Computed variants of a minibinder against an M1 family aminopeptidase from Micrococcaceae

Target, M1 family aminopeptidase (possibly one domain of it): MWLNEGWATYVEWLWAEHQGKATVAKQFTETVAELDGKNLWALDISNPGRDNLFAEQVYRRGAATLHALRARIGDAAFFAGAAEWLDRYANSSATTGDFEAVMEEASGQQLDAFFNDWLRKGDRPAMP
Starting binder: SEEEYIDELTSLLIEVMKEREGPPSKSEQRKAKSMIRFFVELIGEVDIDNALAFFASIFLGPQ

Structure prediction before any mutation:
Amino acid sequence: MWLNEGWATYVEWLWAEHQGKATVAKQFTETVAELDGKNLWALDISNPGRDNLFAEQVYRRGAATLHALRARIGDAAFFAGAAEWLDRYANSSATTGDFEAVMEEASGQQLDAFFNDWLRKGDRPAMP
Amino acid sequence: SEEEYIDELTSLLIEVMKEREGPPSKSEQRKAKSMIRFFVELIGEVDIDNALAFFASIFLGPQ
Repeated sequence: MWLNEGWATYVEWLWAEHQGKATVAKQFTETVAELDGKNLWALDISNPGRDNLFAEQVYRRGAATLHALRARIGDAAFFAGAAEWLDRYANSSATTGDFEAVMEEASGQQLDAFFNDWLRKGDRPAMP
Repeated sequence: SEEEYIDELTSLLIEVMKEREGPPSKSEQRKAKSMIRFFVELIGEVDIDNALAFFASIFLGPQ
């Protein structure tokens, strides 16, 4: 459930920044620091039914993945892709692969390695 | 119109909130409308049923 919970968390970051509170960049940086400190990059968060012991950290890693994607492809493509994803997939029915395809279409980029690095690889991904 | 979309989505979300957690306060209703407006400014008017499911997850937690 990284995609749905990651988006819920990322919307909270966007809203806080809109309210003049913590910025998205600060929340991203704090999330990365926590994952580094707890060695949580090893988790594969793309699979349903992952260990619930770290559910909150999985949600924040999902939000960090979305923010890194936004930095990689730019705001215009990111938000247009998000709109298309929401328009196309009812009731959170989209798989990780469905989301990747929408974002590749919106950006004109190949994103397989990016999503593998941020969701499955088990090592700290390259930061944007 | 955009305002009609925002008003309709807000009303639908408030009804879901009432059914699940009881009537939201006026303050909670204003926050919901403000967040919906902010999000519409970012991504536009998507399918309203999908938008409702998205916001319900944010305000009420996982289904």

Nothing here was measured in a laboratory: the structures are predicted, and each effect was called from a structure prediction model's own score for the interface.

1. The first edit was V46→L, in the loop after the binder's second helix. In the parent, V46 lay against A83, L86 and D87 of the target. V46→L was evaluated for its effect on binding to the target, and the predicted call was unfavorable, so the parent stayed as it was. L46 kept A83 and L86 but lost D87, and the side chain of the binder's N50 lost its hydrogen bond to the backbone of L86. The larger leucine possibly fitted less well in this tight spot.

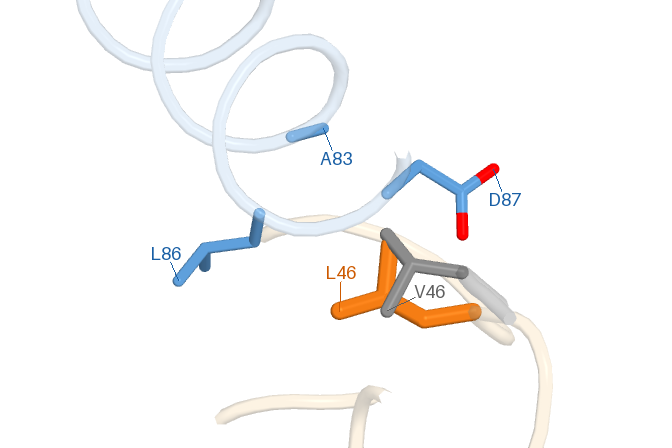
Close-up of V46→L, with the old side chain in gray, the new one in orange and target residues A83, L86 and D87 in blue. In every panel, a dashed line is a polar contact in that particular model; some don't hold up in repeat predictions, and the text doesn't count them.

2. The next variant carried M35→A, on helix 2. M35 rested against W15, on a target helix. Relative to the parent, M35→A probably binds much worse by prediction, and it was not kept. A35 still met W15, but with far less side chain to cover it. Nearby, the binder's F39 exchanged L86 for L14. Lost nonpolar bulk against the tryptophan is the likely reason.

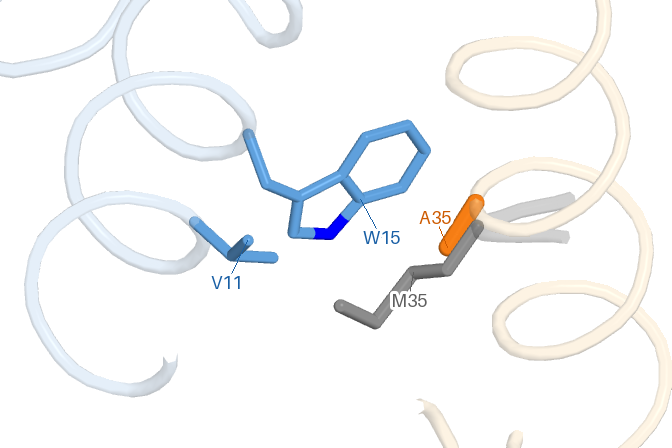
Close-up of M35→A, with target residues V11 and W15.

3. F38→I + N50→D paired an edit on helix 2 with one on helix 3. F38 packed against L14, W15 and H18, while the side chain of N50 hydrogen-bonded to the backbone of L86 and D87 and lay against A90. The pair was predicted to leave the binder a much weaker binder, and the parent was retained. I38 no longer reached L14. D50 gained a hydrogen bond to N91 but lost those to the backbone of L86 and D87, and its negative charge sat close to that of D87. That repulsion may have contributed, though the two edits were not separated.

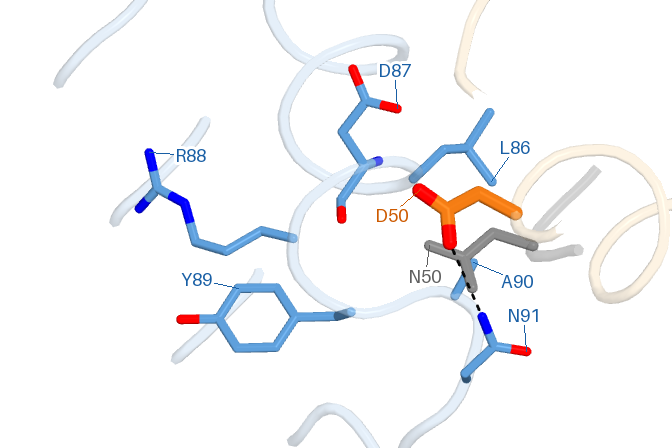
Close-up of N50→D, with target residues L86, D87, R88, Y89, A90 and N91.

4. D47→E lengthened an acidic side chain in the loop after helix 2. The backbone of D47 hydrogen-bonded to the target's D87. D47→E was evaluated for its effect on binding to the target, and the predicted call was unfavorable; the parent did not change. E47 made the same backbone hydrogen bond, so the contacts do not explain the loss. The charge was also unchanged, which leaves the extra length as a possible cause.

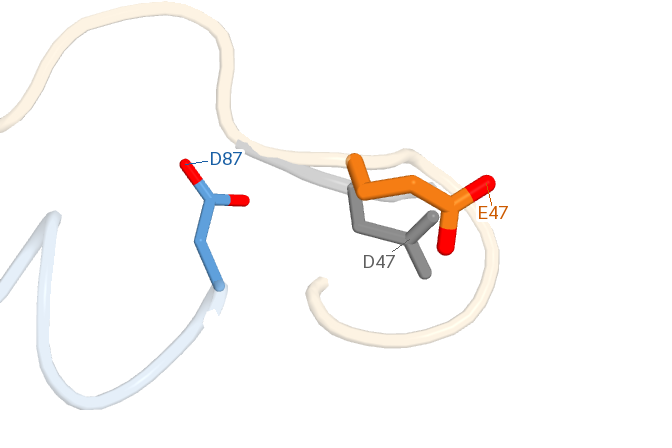
Close-up of D47→E, with target residue D87.

5. F38→N replaced the aromatic ring that covered L14, W15 and H18 with a small polar side chain. Relative to the parent, F38→N probably binds worse by prediction, and it was set aside. The binder was placed differently on the target, with N38 now near L86 and A90 and its side chain hydrogen-bonded to the backbone of L86. The new hydrogen bond apparently did not make up for the nonpolar cover lost over L14 and W15.

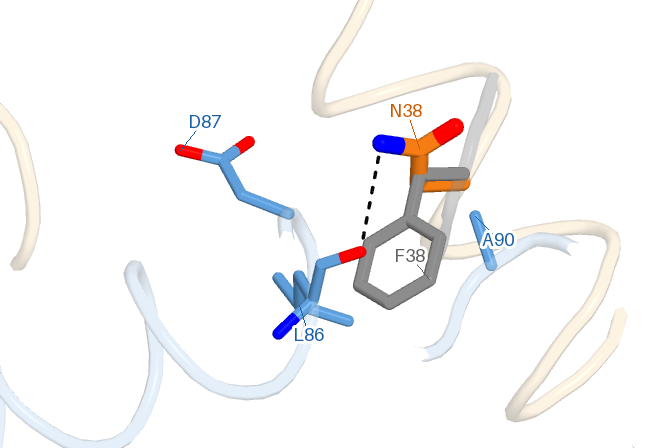
Close-up of F38→N, with the old binder laid onto the new pose and target residues L86, D87 and A90.

6. F38→N + F54→Y combined the previous edit with one on helix 3. In the parent, F54 lay against W7, V11 and L86, and F38 against L14, W15 and H18. The pair was predicted to leave the binder a much weaker binder, and neither edit was carried forward. The model did not settle on a reliable placement, so no new contacts can be read. The drop was larger than for F38→N alone, which suggests that the added hydroxyl of Y54 was unwelcome among nonpolar residues.

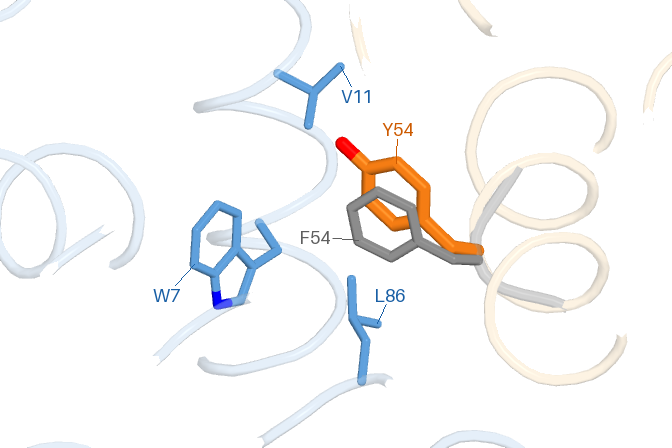
Close-up of F54→Y, with the variant laid onto the earlier design's pose and target residues W7, V11 and L86.

7. K31→I + S34→I placed two branched nonpolar residues on helix 2. K31 only grazed the target's W15, whereas S34 lay against it. The pair was evaluated for its effect on binding to the target, and the predicted call was strongly unfavorable, leaving the parent in place. No dependable pose emerged, so the contacts give no reason. Added bulk beside W15 may have disturbed the fit, but the edits cannot be told apart.

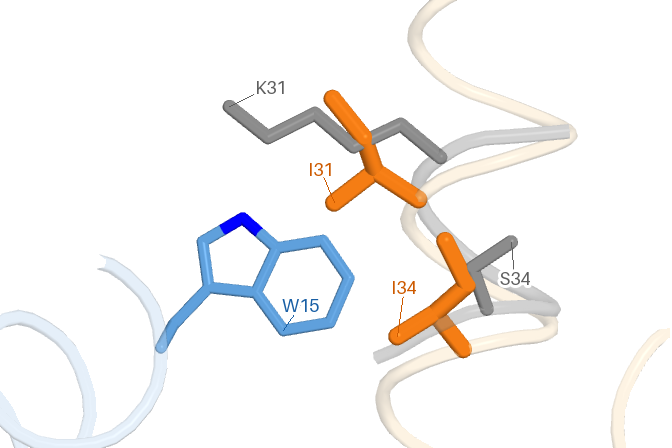
Close-up of K31→I and S34→I, with the variant laid onto the earlier design's pose and target residue W15.

8. V46→F + N50→I changed two neighbors of the target's L86 and D87. V46 touched both of these and A83; the side chain of N50 hydrogen-bonded to their backbone and rested on A90. Relative to the parent, the pair probably binds much worse by prediction, and it was rejected. F46 lost A83, and I50 lay against D87 and A90 without any hydrogen bond. Isoleucine has no polar side-chain group to replace the amide, a likely part of the loss.

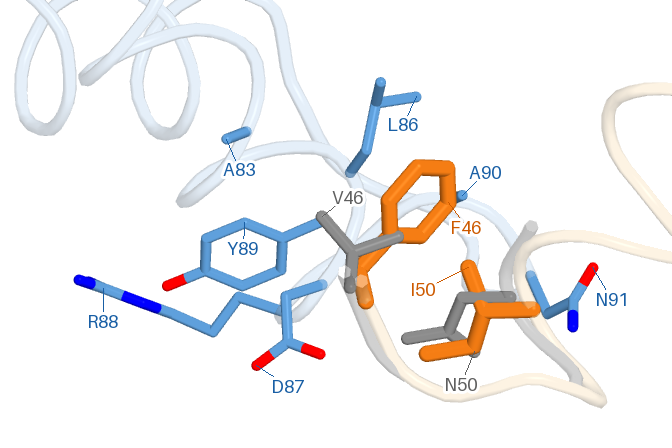
Close-up of V46→F and N50→I, with target residues A83, L86, D87, R88, Y89, A90 and N91.

9. I43→V + V46→D trimmed one nonpolar side chain on helix 2 and put a charge in the following loop. I43 packed against F79 and A83, and V46 against A83, L86 and D87. The pair was predicted to leave the binder a much weaker binder, and the parent stood. V43 kept only A83, D46 held no lasting contact, and the backbone hydrogen bond from D47 to D87 disappeared. A charged side chain was probably a poor substitute for V46's nonpolar packing, although the share of each edit is unknown.

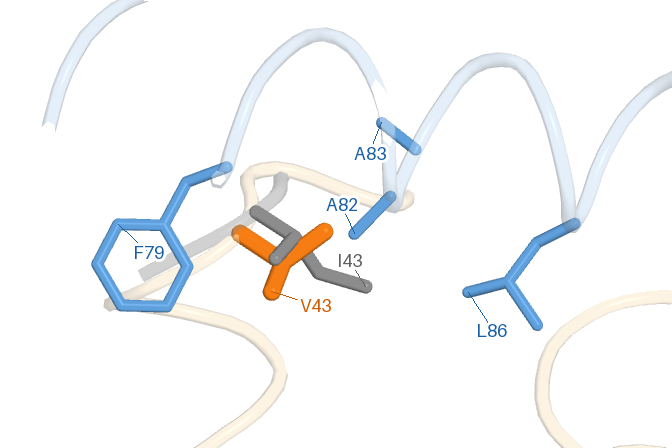
Close-up of I43→V, with target residues F79, A82, A83 and L86.

10. F38→L + A53→S changed helix 2 and helix 3 together. F38 covered L14, W15 and H18, and A53 made only slight contact with the target's N91. The pair was evaluated for its effect on binding to the target, and the predicted call was favorable; both edits entered the parent. L38 kept all three of its neighbors, S53 settled against N91, and I43 also reached A82. Leucine preserves the nonpolar character of the site and serine suits a polar neighbor, but the gain cannot be assigned to either edit.

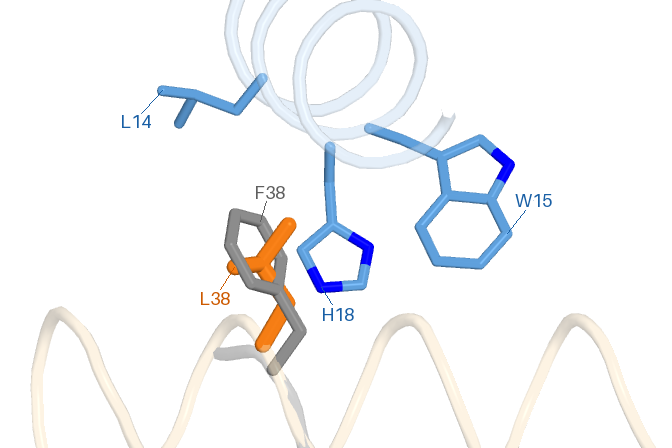
Close-up of F38→L, with target residues L14, W15 and H18.

11. F54→R introduced a long, positively charged side chain on helix 3, where F54 lay against W7, V11 and L86. Relative to the parent, F54→R probably binds much worse by prediction, and it was discarded. The model gave no reliable placement for R54. A charge facing such nonpolar surroundings is the likely problem.

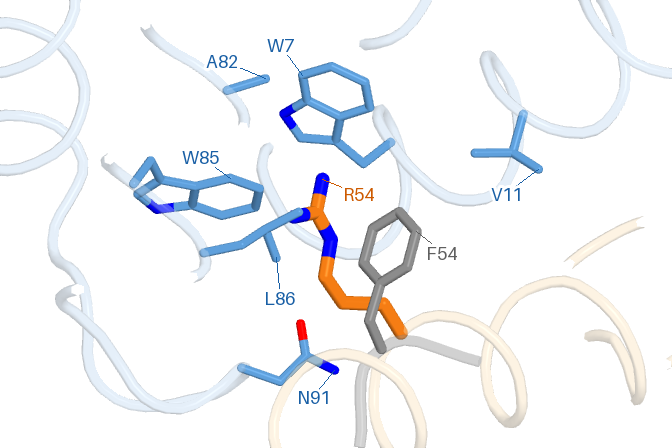
Close-up of F54→R, with the variant laid onto the earlier design's pose and target residues W7, V11, A82, W85, L86 and N91.

12. S57→N edited a helix 3 position that had no lasting contact with the target. S57→N was predicted to leave the binder a stronger binder, and it joined the parent. The side chain of N57 hydrogen-bonded to the backbone of the target's N4. Asparagine is longer than serine, which probably allowed it to reach.

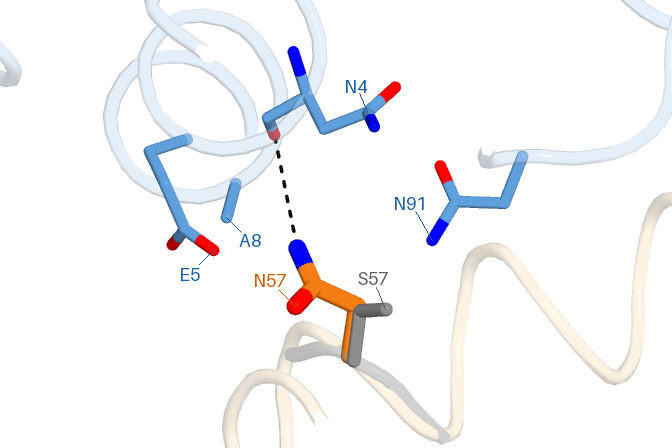
Close-up of S57→N, with target residues N4, E5, A8 and N91.

13. D47→N removed the negative charge from the loop residue whose backbone hydrogen-bonded to D87. D47→N was evaluated for its effect on binding to the target, and the predicted call was neutral; the parent kept D47. N47 made the same backbone hydrogen bond. Asparagine is close to aspartate in size, so side-chain length may matter more here than charge.

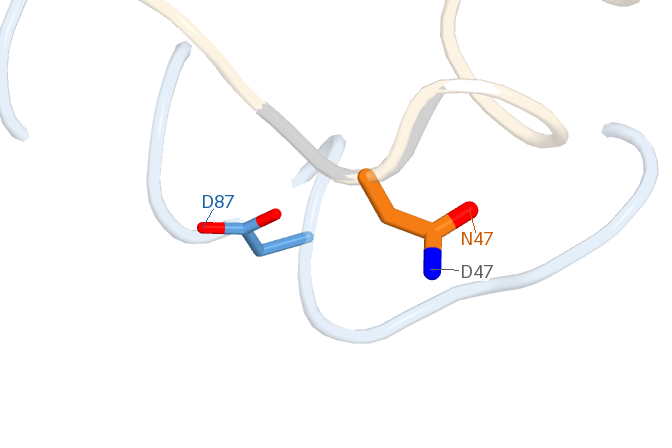
Close-up of D47→N, with target residue D87.

14. M35→H + D47→E returned to two earlier positions. M35 lay against W15, and the backbone of D47 hydrogen-bonded to D87. Relative to the parent, the pair probably binds worse by prediction, and it was not adopted. H35 still met W15 and E47 kept its hydrogen bond, while K31 lost its contact with W15. D47→E had already looked unfavorable alone in an earlier parent, so the part played by H35 remains unclear.

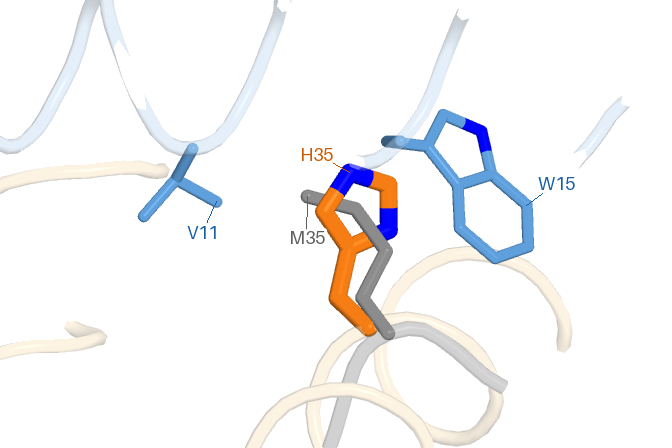
Close-up of M35→H, with target residues V11 and W15.

15. F39→I + I58→K altered helices 2 and 3. F39 packed against L86, and I58 against A8 and V11. The pair was predicted to leave the binder a much weaker binder, and the parent was unchanged. Neither new side chain was placed reliably. Setting a lysine against A8 and V11 is a plausible cause, but F39→I may also have contributed.

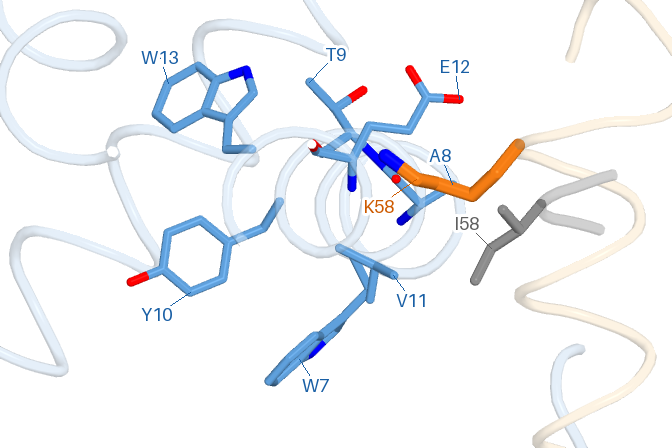
Close-up of I58→K, with the variant laid onto the earlier design's pose and target residues W7, A8, T9, Y10, V11, E12 and W13.

16. I43→F + N57→S enlarged a helix 2 side chain and undid the edit at position 57. I43 touched F79, A82 and A83, and the side chain of N57 hydrogen-bonded to the backbone of N4. The pair was evaluated for its effect on binding to the target, and the predicted call was unfavorable, so N57 and I43 both stayed. F43 added contacts with W7 and L86, but S57 merely brushed N91. The lost hydrogen bond fits the result, given the gain when N57 was introduced alone.

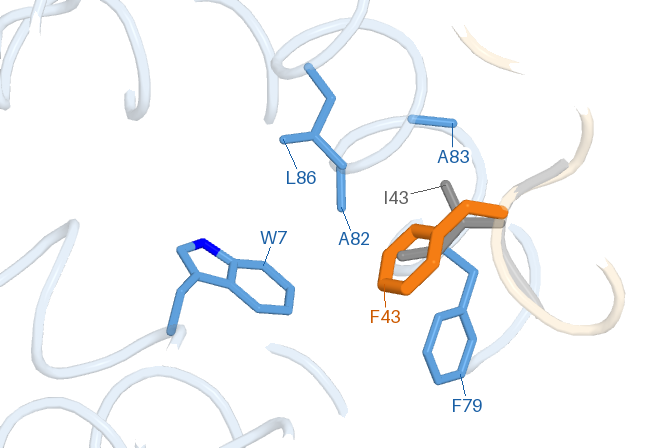
Close-up of I43→F, with target residues W7, F79, A82, A83 and L86.

17. L42→K + F54→I put a charge on helix 2 and a smaller nonpolar residue on helix 3. L42 lay against F79, and F54 against W7, V11, W85 and L86. Relative to the parent, the pair probably binds better by prediction, and both edits were carried forward. K42 hardly met F79, I54 rested on W7, A8 and L86, and S53 gained a hydrogen bond to N4. N57 and N50 each lost a hydrogen bond to the target's backbone. I54 kept the site nonpolar with less bulk, which may have helped, but the two edits were not isolated.

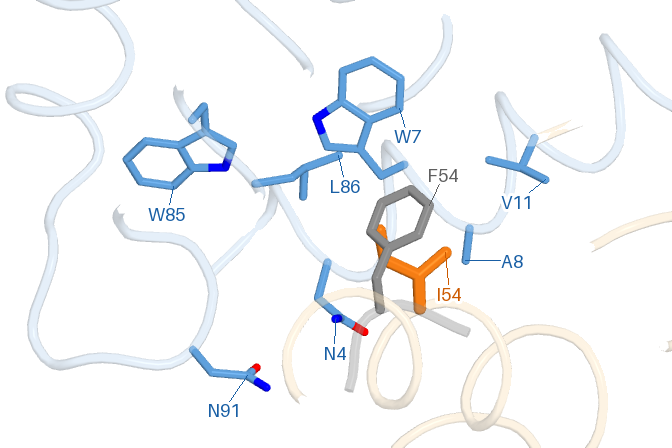
Close-up of F54→I, with target residues N4, W7, A8, V11, W85, L86 and N91.

18. N50→S + I58→E changed two helix 3 positions. The side chain of N50 hydrogen-bonded to the backbone of L86, and I58 packed against A8, V11 and E12. The pair was predicted to leave the binder a much weaker binder, and it was dropped. No trustworthy pose was found. A glutamate at 58 would bring negative charge near E12 and into nonpolar surroundings, a likely but unisolated cause.

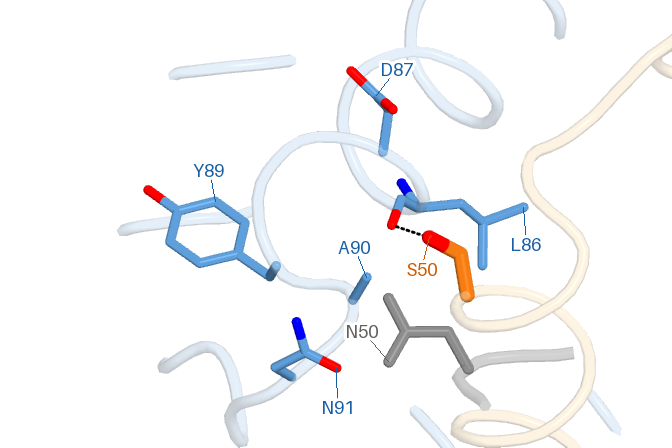
Close-up of N50→S, with target residues L86, D87, Y89, A90 and N91.

19. I43→Y + D49→E enlarged a nonpolar contact residue on helix 2 and lengthened an acidic one on helix 3. I43 touched W7, F79, A83 and L86; D49 had no lasting contact. The pair was evaluated for its effect on binding to the target, and the predicted call was strongly unfavorable, leaving the parent as the last one standing. The binder shifted, Y43 kept only L86, and I54 lost L86. Tyrosine's size and hydroxyl probably suited the site poorly, though D49→E was not tested alone.

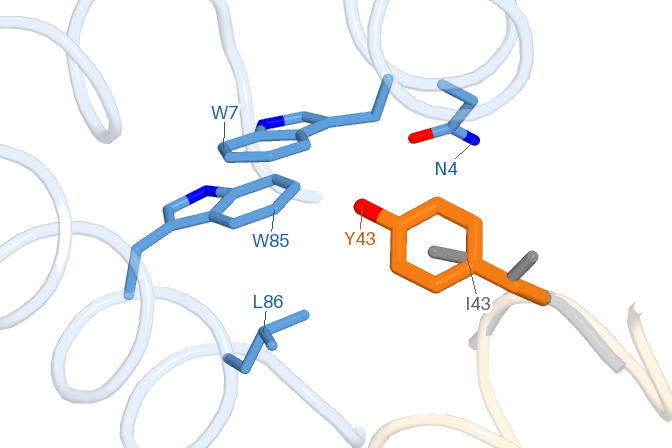
Close-up of I43→Y, with the old binder laid onto the new pose and target residues N4, W7, W85 and L86.

The best design overall was the parent that emerged from the seventeenth variant, carrying F38→L, L42→K, A53→S, F54→I and S57→N. It was predicted to be a far stronger binder than the start, with a confidently modelled interface.

Final binder: SEEEYIDELTSLLIEVMKEREGPPSKSEQRKAKSMIRLFVEKIGEVDIDNALSIFANIFLGPQ

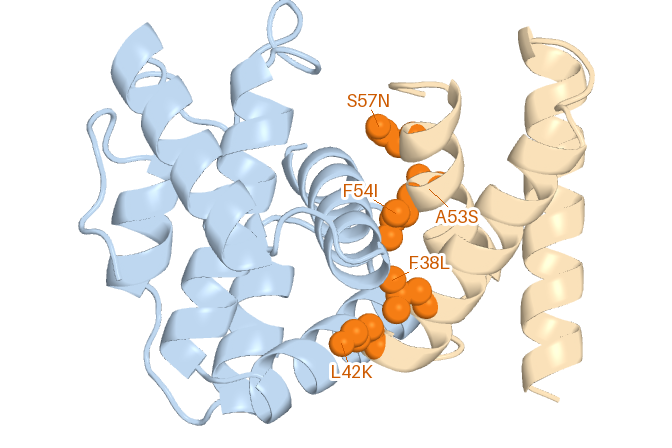
The whole final complex, with the target in pale blue, the binder in pale orange and the side chains that differ from the start as orange spheres.

What the predictions favor is a nonpolar core with a few well-placed polar contacts. Around the target's W15, the binder's M35 supplies bulk that alanine could not replace, and position 38 suits leucine better than asparagine. Around W7, A8, V11, F79, A83 and L86, positions 43, 54 and 58 call for nonpolar side chains. Isoleucine serves at all three in the final design; arginine failed alone at 54, while lysine and glutamate at 58 failed only in pairs. Valine, phenylalanine and tyrosine at 43 also came with other edits, so the preference for isoleucine there is tentative.

Near L86 and D87, V46 is best left alone: leucine was worse by itself, and phenylalanine and aspartate fared badly in pairs. N50 should probably keep its amide, since aspartate, isoleucine and serine all appeared in losing pairs. At 47, aspartate and asparagine look equivalent, while glutamate is best avoided. Near N4, N57 has the clearest support of any polar contact, having helped when introduced alone. The main things to avoid are charge set against the nonpolar core, added negative charge near D87, and lost side-chain bulk over W15.